# An antibody Fv against a bdelloid Novel toxin 21 domain-containing protein

The starting design is an antibody Fv whose VH loops sit on a helix of the target, a Novel toxin 21 domain-containing protein from Bdelloidea, while its VL loops meet the loop that follows. Structures and binding changes alike come from a prediction model's assessment of each interface, not from measurement.

Target, possibly a single domain: MANRTSRPRMREDEAEELIVAQGYRKTNMRLHGRSVYYNPQKPNNIQYITYDVDGHNGGVWKAGNKKWAENGGRSASRSGTYDENLNKIGD

Starting design: VH: DVKLVESGGGLVKLGGSLKLSCAASGFTLYKRLISWVRQTPEKRLELVATIHARINLKYHPDTMKGRFTISRDNAKNTLYLQMSSLKSEDTALYYCARYKRGPSGAMEYWGQGTTLTVSS VL: DVVMTQTPLSLPVSLGDPASISCRSSQSLLLEDGDNLLHWYLQKPGQSPKLLIYKASNRASGVPDKFSGSGSGTDFTLKISRVEAEDQGVYFCSQSLELGITFGGGTKLEIK

Structure prediction before any mutation:
Amino acid sequence: MANRTSRPRMREDEAEELIVAQGYRKTNMRLHGRSVYYNPQKPNNIQYITYDVDGHNGGVWKAGNKKWAENGGRSASRSGTYDENLNKIGD
Amino acid sequence: DVKLVESGGGLVKLGGSLKLSCAASGFTLYKRLISWVRQTPEKRLELVATIHARINLKYHPDTMKGRFTISRDNAKNTLYLQMSSLKSEDTALYYCARYKRGPSGAMEYWGQGTTLTVSS
Amino acid sequence: DVVMTQTPLSLPVSLGDPASISCRSSQSLLLEDGDNLLHWYLQKPGQSPKLLIYKASNRASGVPDKFSGSGSGTDFTLKISRVEAEDQGVYFCSQSLELGITFGGGTKLEIK
Repeated sequence: MANRTSRPRMREDEAEELIVAQGYRKTNMRLHGRSVYYNPQKPNNIQYITYDVDGHNGGVWKAGNKKWAENGGRSASRSGTYDENLNKIGD
Repeated sequence: DVKLVESGGGLVKLGGSLKLSCAASGFTLYKRLISWVRQTPEKRLELVATIHARINLKYHPDTMKGRFTISRDNAKNTLYLQMSSLKSEDTALYYCARYKRGPSGAMEYWGQGTTLTVSS
Repeated sequence: DVVMTQTPLSLPVSLGDPASISCRSSQSLLLEDGDNLLHWYLQKPGQSPKLLIYKASNRASGVPDKFSGSGSGTDFTLKISRVEAEDQGVYFCSQSLELGITFGGGTKLEIK
């Protein structure tokens, strides 16, 4: 479904392989129909992460804190858009 | 077809060094999570190293750190395992394995292995 | 490290009988989404390991339905409904909760 309607640099299943390798694990949360991954060892502002469907500017993940994840990904607590290495590349 | 072919094994003295190779075909090594796994003479399986070149991930269990270094040559689509300060306990059949796509962490494709024997 | 304990170590089975292999982990392998990060491999004589079951109960591609996995948390079982000669080999469980993947000690299945 999502793979056919977006043009990310990296496919969602590829991104999932990478994020688990970086210590994140799938939660029962969903944002816009996609799984949310969690890593308690990360700084608060990137503990929750979800695949960036739009993929603009090379983004792979959108990330935020718990409030962001629980608030549909729209709170001021969102830390931004990240590449595959978890480098921030945008808001 | 996905293939992984290990090579470079042999007989090495205690304290010696050896470099193993894992040649991949049917996919691009750069884009996948790959591990070296060894099988001891007692048939136990042990993780040795994991690499994902695209995100510069290199992982070694604590027991392997400092002695083993995983690397790759993307142009040759080949992984390497540089081993040094070899001990008798490093005697094993060494496999490379590619993970199943997605978040499971299961190792879906395995090579045929290459044997390292460390002699006194 | 997550310790994986398999029982039995040796499993002689009559041709056509069922077989059951147990795997226990020192930590829960259950994620919040209900997935268990526990996998089963078969290594037939003279061959490399092959993935049989991933995430406790999902058969890998080409694996016949006589193999089934079950269990959750720390206790897992692999069942073979009718053992044939081609099922002989060493069965391993493995966890992928962290990058430090560990394997059980193996269960050697033989036709007696």

Numbering is sequential along each chain. VH Arg32, Arg101 and Arg54 form salt bridges with target Glu17, Glu14 and Glu84, respectively. VH Leu33, His52 and Ile55 cover the helix around target Leu18 and Ala21. On the loop, VL Asp33 pairs with target Lys26, and the VL Leu97 backbone hydrogen-bonds to target Arg25. Each mutant is made from the running best.

## VH Lys100Leu, Pro103Asp; VL Glu98Gln

In CDR-H3, VH Pro103 rests against target Glu16, and VH Lys100 has no steady partner. VL Glu98 grazes target Arg25. Computed binding goes up, and this mutant becomes the running best.

VH Asp103 forms a salt bridge with target Lys26 and a hydrogen bond with target Tyr37, which proline's side chain cannot do. VL Asp35 also pairs with that lysine, while VH Gly102 and VL Glu32 gain hydrogen bonds to the target backbone at Glu17 and Asn28. The other two new residues make only glancing contact, so the aspartate is the likeliest contributor, though it is not tested alone.

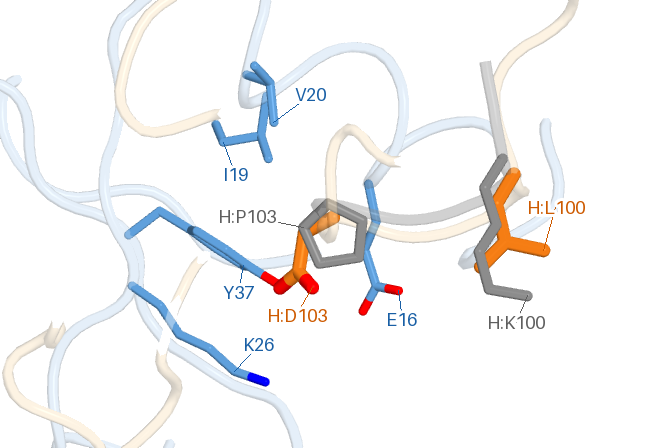
VH Pro103Asp and Lys100Leu near target Glu16, Lys26 and Tyr37, with old side chains gray, new ones orange and target residues blue. Here and below, any dashes link polar atoms that lie close in one sampled model; the text follows the consensus of the predictions, so the two can differ.

## VH His52Tyr; VL Lys55Asp

VH His52 in CDR-H2 lies against target Leu18, and VL Lys55 sits near the like charge of target Lys26. Computed binding falls sharply, and no reliable pose emerges. Removing a repulsion looks helpful on paper, so the larger tyrosine may be crowding the helix, but either substitution could be responsible.

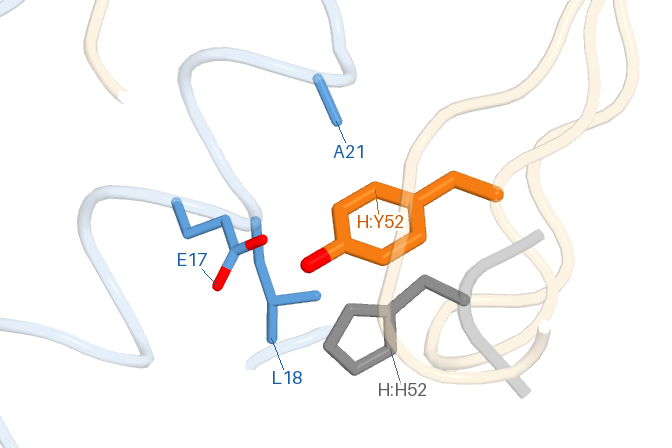
VH His52Tyr beside target Glu17, Leu18 and Ala21.

## VL Glu32Phe, Gln98Pro

VL Glu32 in CDR-L1 contacts target Thr27 and Asn28, hydrogen-bonding to the latter's backbone. VL Gln98 brushes target Arg25. The pair lowers computed binding. Phenylalanine keeps the packing without the hydrogen bond, and VH Ile55 loses touch with target Asn85. Proline retains the light contact but may constrain CDR-L3, so the cause is unsettled.

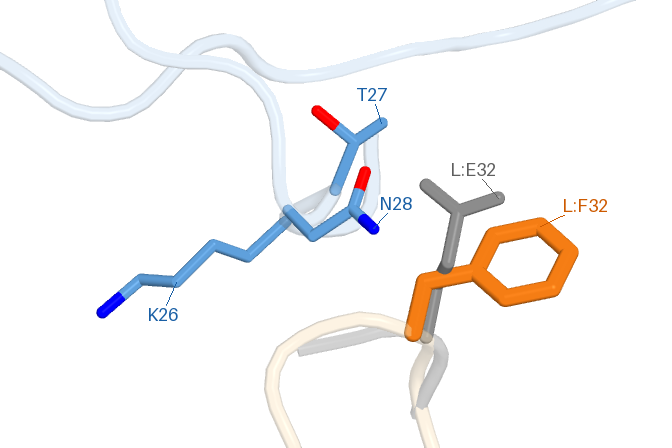
VL Glu32Phe beside target Lys26, Thr27 and Asn28.

## VH Asp103Ser; VL Asp33Pro, Leu99Tyr

Both aspartates pair with target Lys26, and VL Leu99 covers target Val20 and Ala21. Computed binding goes down. The tyrosine adds hydrogen bonds to the target backbone at Ala21 and Gln22, but both aspartate salt bridges vanish, as do VH Gly102's backbone bonds and VH Arg101's bridge to target Glu14. Those losses probably outweigh the gain.

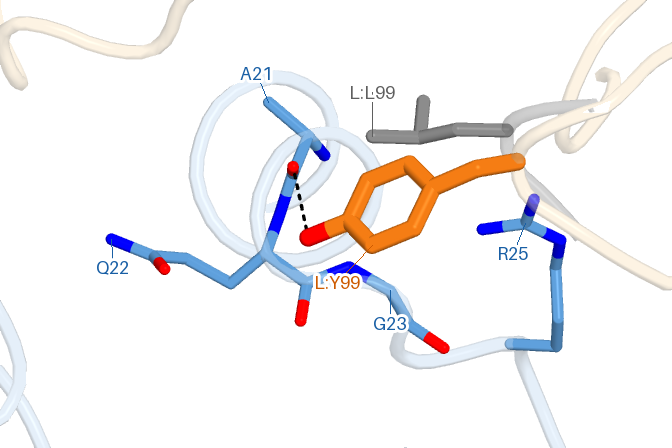
VL Leu99Tyr near target Ala21, Gln22 and Gly23, with the old binder overlaid on the new pose.

## VH Leu33Phe, Gly102Asn, Asp103Phe; VL Asp35His

VH Leu33 contacts target Glu17, and VH Gly102 bonds backbone to backbone with target Asp13 and Glu17. Both aspartates engage target Lys26. The result is a large drop in computed binding, with no dependable pose. Plausibly, the lysine misses its two partners and the larger side chains hold VH off the helix.

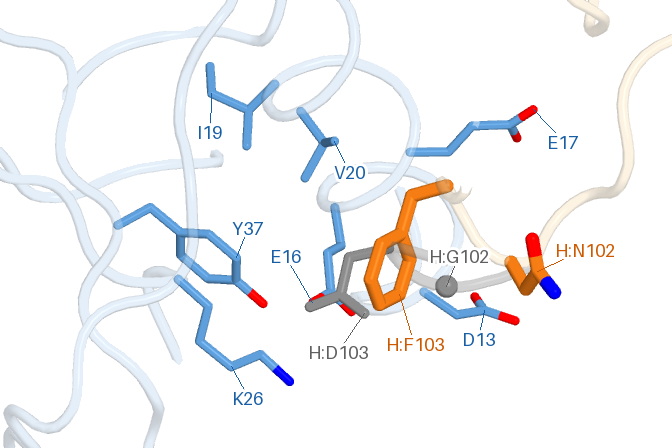
VH Asp103Phe and Gly102Asn near target Asp13, Glu17, Lys26 and Tyr37.

## VH Ile55Val; VL Leu31Gly, Asp33Ile, Leu97Met

VH Ile55 touches target Leu18, Gln22, Glu84 and Asn85. VL Leu31 skims target Arg25 and Lys26, which VL Leu97 and Asp33 respectively hold. Computed binding goes down steeply.

Valine no longer reaches target Gln22, glycine makes no steady contact, and VL Ile33 lies against target Lys26 without balancing its charge. Methionine preserves the backbone hydrogen bond, which needs no particular side chain. CDR-H3 also loses hydrogen bonds to target Asp13, Glu17 and Tyr37, suggesting that the disturbance spreads.

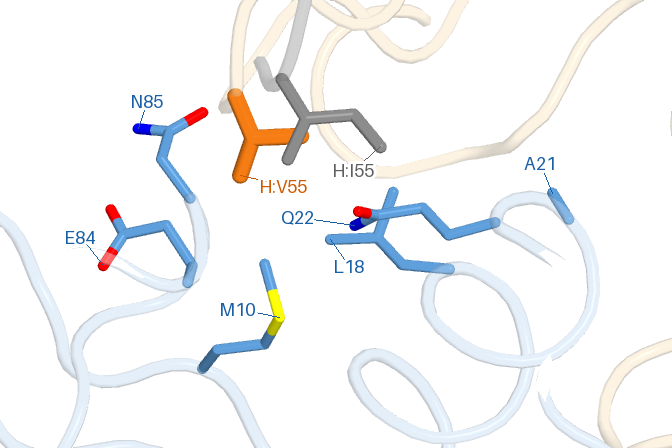
VH Ile55Val among target Leu18, Gln22, Glu84 and Asn85.

## VH Leu33Tyr; VL Glu32Thr, Ser96Trp

VH Leu33 in CDR-H1 packs against target Glu17 and bonds to it through its own backbone. VL Glu32 meets target Thr27 and Asn28, and VL Ser96 just reaches target Arg25. Computed binding drops far below the running best. The Fv cannot be placed with confidence, so crowding by the two aromatic side chains is only a guess.

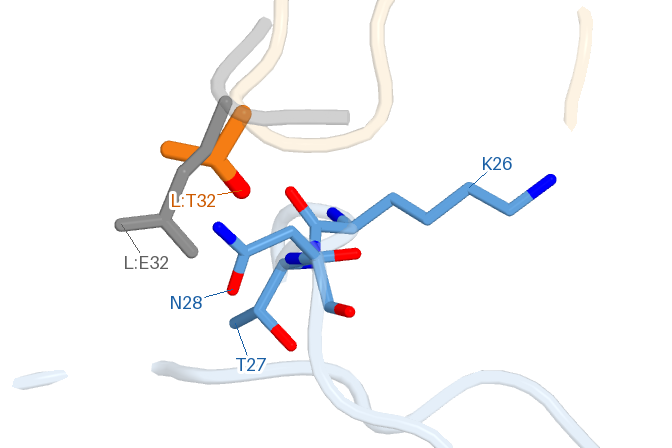
VL Glu32Thr near target Thr27 and Asn28, overlaid on the earlier pose.

## VH Ile55His, Asp103Val; VL Glu32Asn, Gln98Trp

VH Ile55 sits by target Leu18, and VH Asp103 links target Lys26 and Tyr37. VL Glu32 bonds to target Asn28, and VL Gln98 grazes target Arg25. Together the substitutions send computed binding far down and leave the pose uncertain. Valine cannot make the aspartate's polar contacts, which may explain part of the loss.

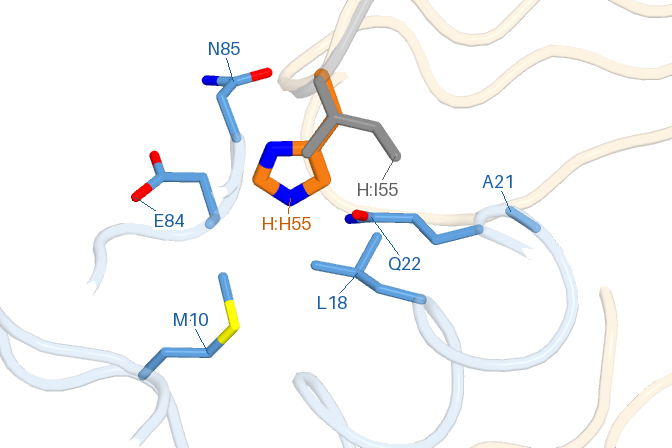
VH Ile55His near target Leu18, Gln22, Glu84 and Asn85, overlaid on the earlier pose.

## VH His52Phe, Tyr99His; VL Lys55Tyr, Leu97Lys

VH His52 touches target Leu18, and VH Tyr99 brushes target Glu17. VL Lys55 is near target Lys26, and VL Leu97 bonds to target Arg25. Computed binding falls a long way, without a trustworthy pose. A larger ring at VH 52 is again a suspect, as is a new positive charge beside the target's arginine.

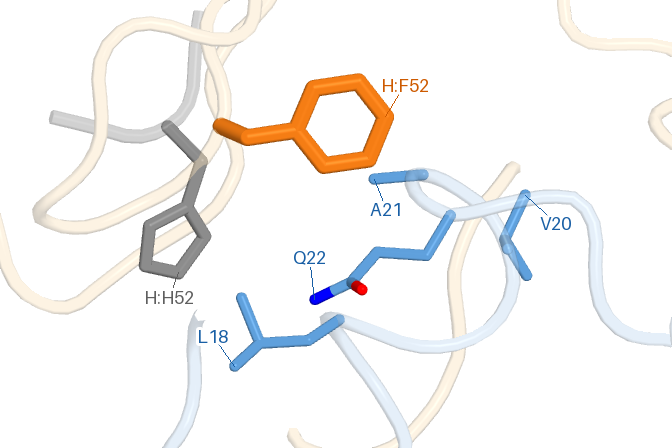
VH His52Phe near target Leu18 and Ala21, overlaid on the earlier pose.

## VH Ile55Ser, Gly102Lys; VL Leu99Ile

All three positions meet the target helix: VH Ile55 at Leu18 and Gln22, VH Gly102 at Asp13 and Glu17, and VL Leu99 at Val20 and Ala21. Computed binding is much lower, and no clear pose forms. Serine probably gives up packing, while lysine may prevent the close backbone approach that glycine allows.

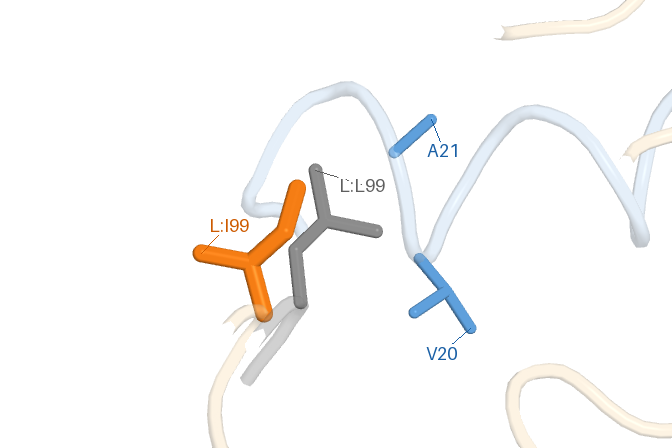
VL Leu99Ile near target Val20 and Ala21, overlaid on the earlier pose.

## VH Arg101Lys; VL Glu32Trp, Asp33Gln

VH Arg101 pairs with target Glu14 and Glu17 but lies close to target Arg11. The two VL acids contact the target loop from Lys26 to Asn28. Computed binding goes down heavily. No reliable structure shows why, although neutral glutamine cannot keep the salt bridge to target Lys26.

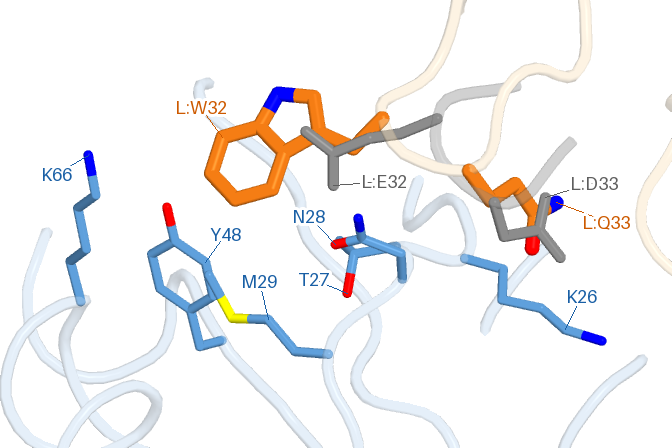
VL Glu32Trp and Asp33Gln near target Lys26, Thr27 and Asn28.

## VH His52Thr, Arg101Leu, Asp103Pro

VH His52 contacts target Leu18, VH Arg101 lies along target Asp13 and Glu14, and VH Asp103 holds target Lys26 and Tyr37. A steep fall in computed binding follows, with the pose unresolved. Restoring proline removes the aspartate's polar contacts, a likely cost that cannot be separated from the other two changes.

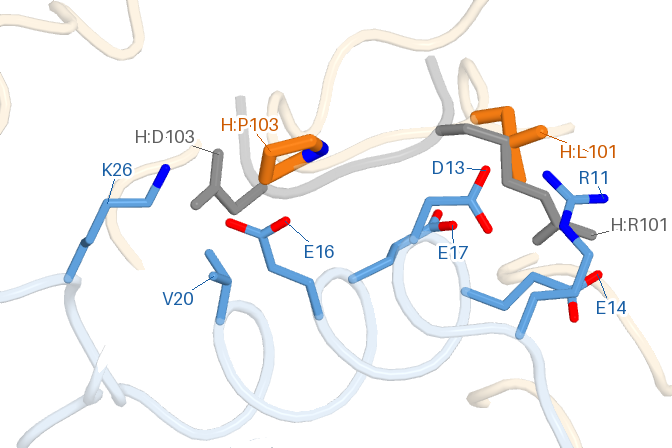
VH Arg101Leu and Asp103Pro near target Arg11, Asp13, Glu14 and Lys26.

## VH Gly102Leu; VL Glu32Ser, Asp35Ile

VH Gly102 bonds to the target helix backbone, VL Glu32 bonds to target Asn28, and VL Asp35 pairs with target Lys26. Computed binding drops greatly, and the model finds no convincing placement. Added bulk at the glycine and a lost partner for the lysine are both plausible causes.

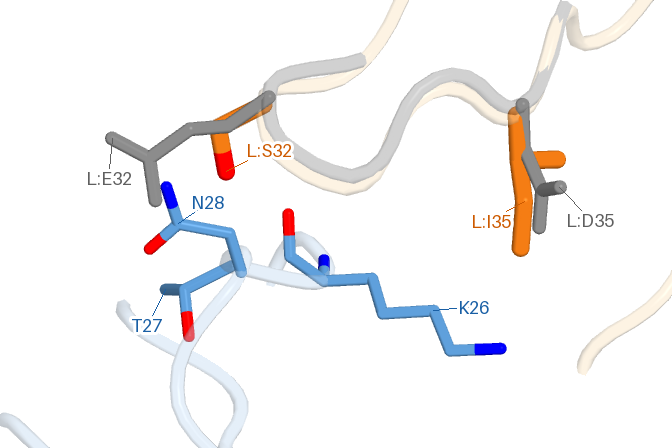
VL Glu32Ser and Asp35Ile near target Lys26, Thr27 and Asn28, overlaid on the earlier pose.

## VH Arg54Tyr; VL Asp33Glu

VH Arg54 rests on target Met10 and pairs with target Glu84, while VL Asp33 pairs with target Lys26. Computed binding goes down. Tyrosine touches target Glu84 but offers no positive charge. The glutamate keeps its charge yet forms no salt bridge, and nearby VL Asp35 and Glu32 lose their bridge and hydrogen bond, respectively. Side-chain length therefore seems to matter at VL 33, though the lost arginine may also contribute.

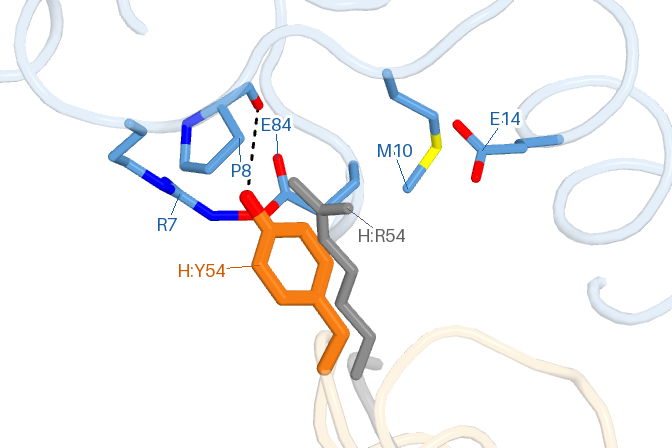
VH Arg54Tyr near target Arg7, Met10 and Glu84.

## VH Leu100Phe, Gly105Leu

These CDR-H3 residues make only faint contact, VH Leu100 with target Glu17 and VH Gly105 with target Val20. Computed binding rises, and both substitutions enter the running best. VH Leu105 now packs against target Val20, while the phenylalanine remains marginal and VH Arg101 loses its bridge to target Glu17. Covering the nonpolar valine is the likeliest benefit, although the two changes are not separated.

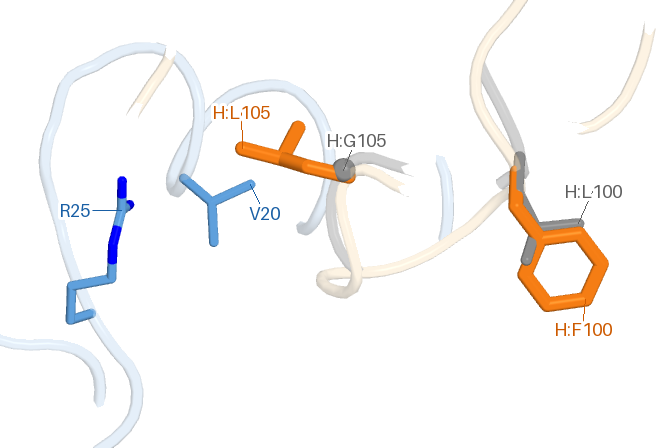
VH Gly105Leu and Leu100Phe with target Val20 and Arg25.

## VH Lys31Glu, Phe100Leu, Arg101Leu; VL Glu32Pro

VH Lys31 and Phe100 graze target Glu17. In the running best, VH Arg101 touches target Asp13 and sits near target Arg11, with no salt bridge. VL Glu32 lies against target Thr27 and Asn28. Computed binding goes up, and all four substitutions are kept.

VH Leu101 packs against target Asp13 and Glu14, VL Pro32 stays on target Thr27, and VL Leu31 settles onto target Arg25. VH Glu31 and Leu100 remain peripheral. Leucine at VH 101 may preserve packing while relieving repulsion from target Arg11. It appears earlier in a mutant that fares poorly, but that one also lacks VH His52 and Asp103.

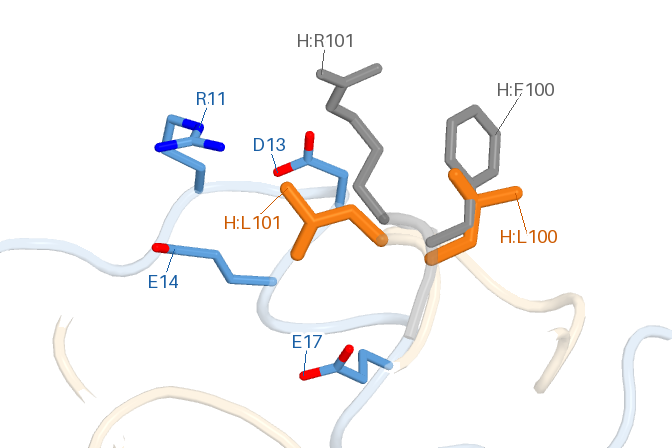
VH Arg101Leu and Phe100Leu near target Arg11, Asp13, Glu14 and Glu17.

## The resulting design

This last mutant is the best overall, with computed binding far above the start and a confidently predicted interface. It carries VH Lys31Glu, Lys100Leu, Arg101Leu, Pro103Asp and Gly105Leu, with VL Glu32Pro and Glu98Gln.

Final design: VH: DVKLVESGGGLVKLGGSLKLSCAASGFTLYERLISWVRQTPEKRLELVATIHARINLKYHPDTMKGRFTISRDNAKNTLYLQMSSLKSEDTALYYCARYLLGDSLAMEYWGQGTTLTVSS VL: DVVMTQTPLSLPVSLGDPASISCRSSQSLLLPDGDNLLHWYLQKPGQSPKLLIYKASNRASGVPDKFSGSGSGTDFTLKISRVEAEDQGVYFCSQSLQLGITFGGGTKLEIK

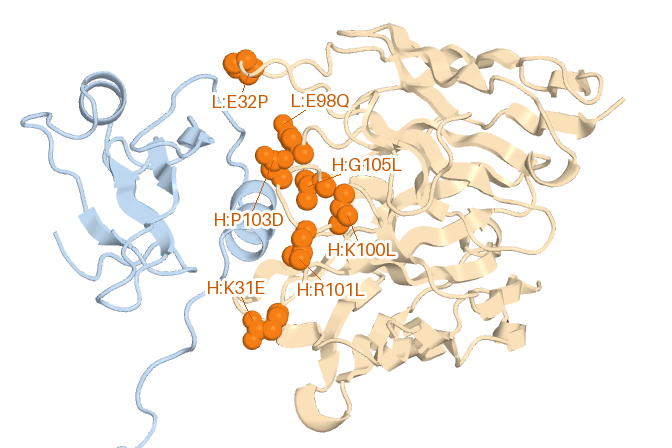
The final complex, with the target pale blue, the binder pale orange and side chains that differ from the start as orange spheres.

## What this target wants from a binder

Because every mutant combines substitutions, preferences at single positions are inferences. The predictions favor aspartates at VH 103, VL 33 and VL 35 around target Lys26, with the first also bonding to target Tyr37. Along the helix they favor glycine at VH 102 for backbone pairing, and moderately sized side chains for packing: VH Leu33, His52, Ile55, Leu101 and Leu105, and VL Leu99. VH Arg32 and Arg54 supply positive partners for target Glu17 and Glu84, and the CDR-L3 backbone holds target Arg25.

VH 100 and VL 32 appear to allow some change. Computed binding goes down in every mutant that replaces one of the three aspartates, even with glutamate, adds a side chain at VH 102, or puts a large aromatic ring at VH 33 or 52. The predictions instead favor added nonpolar contact, as at target Val20, that leaves the polar network intact.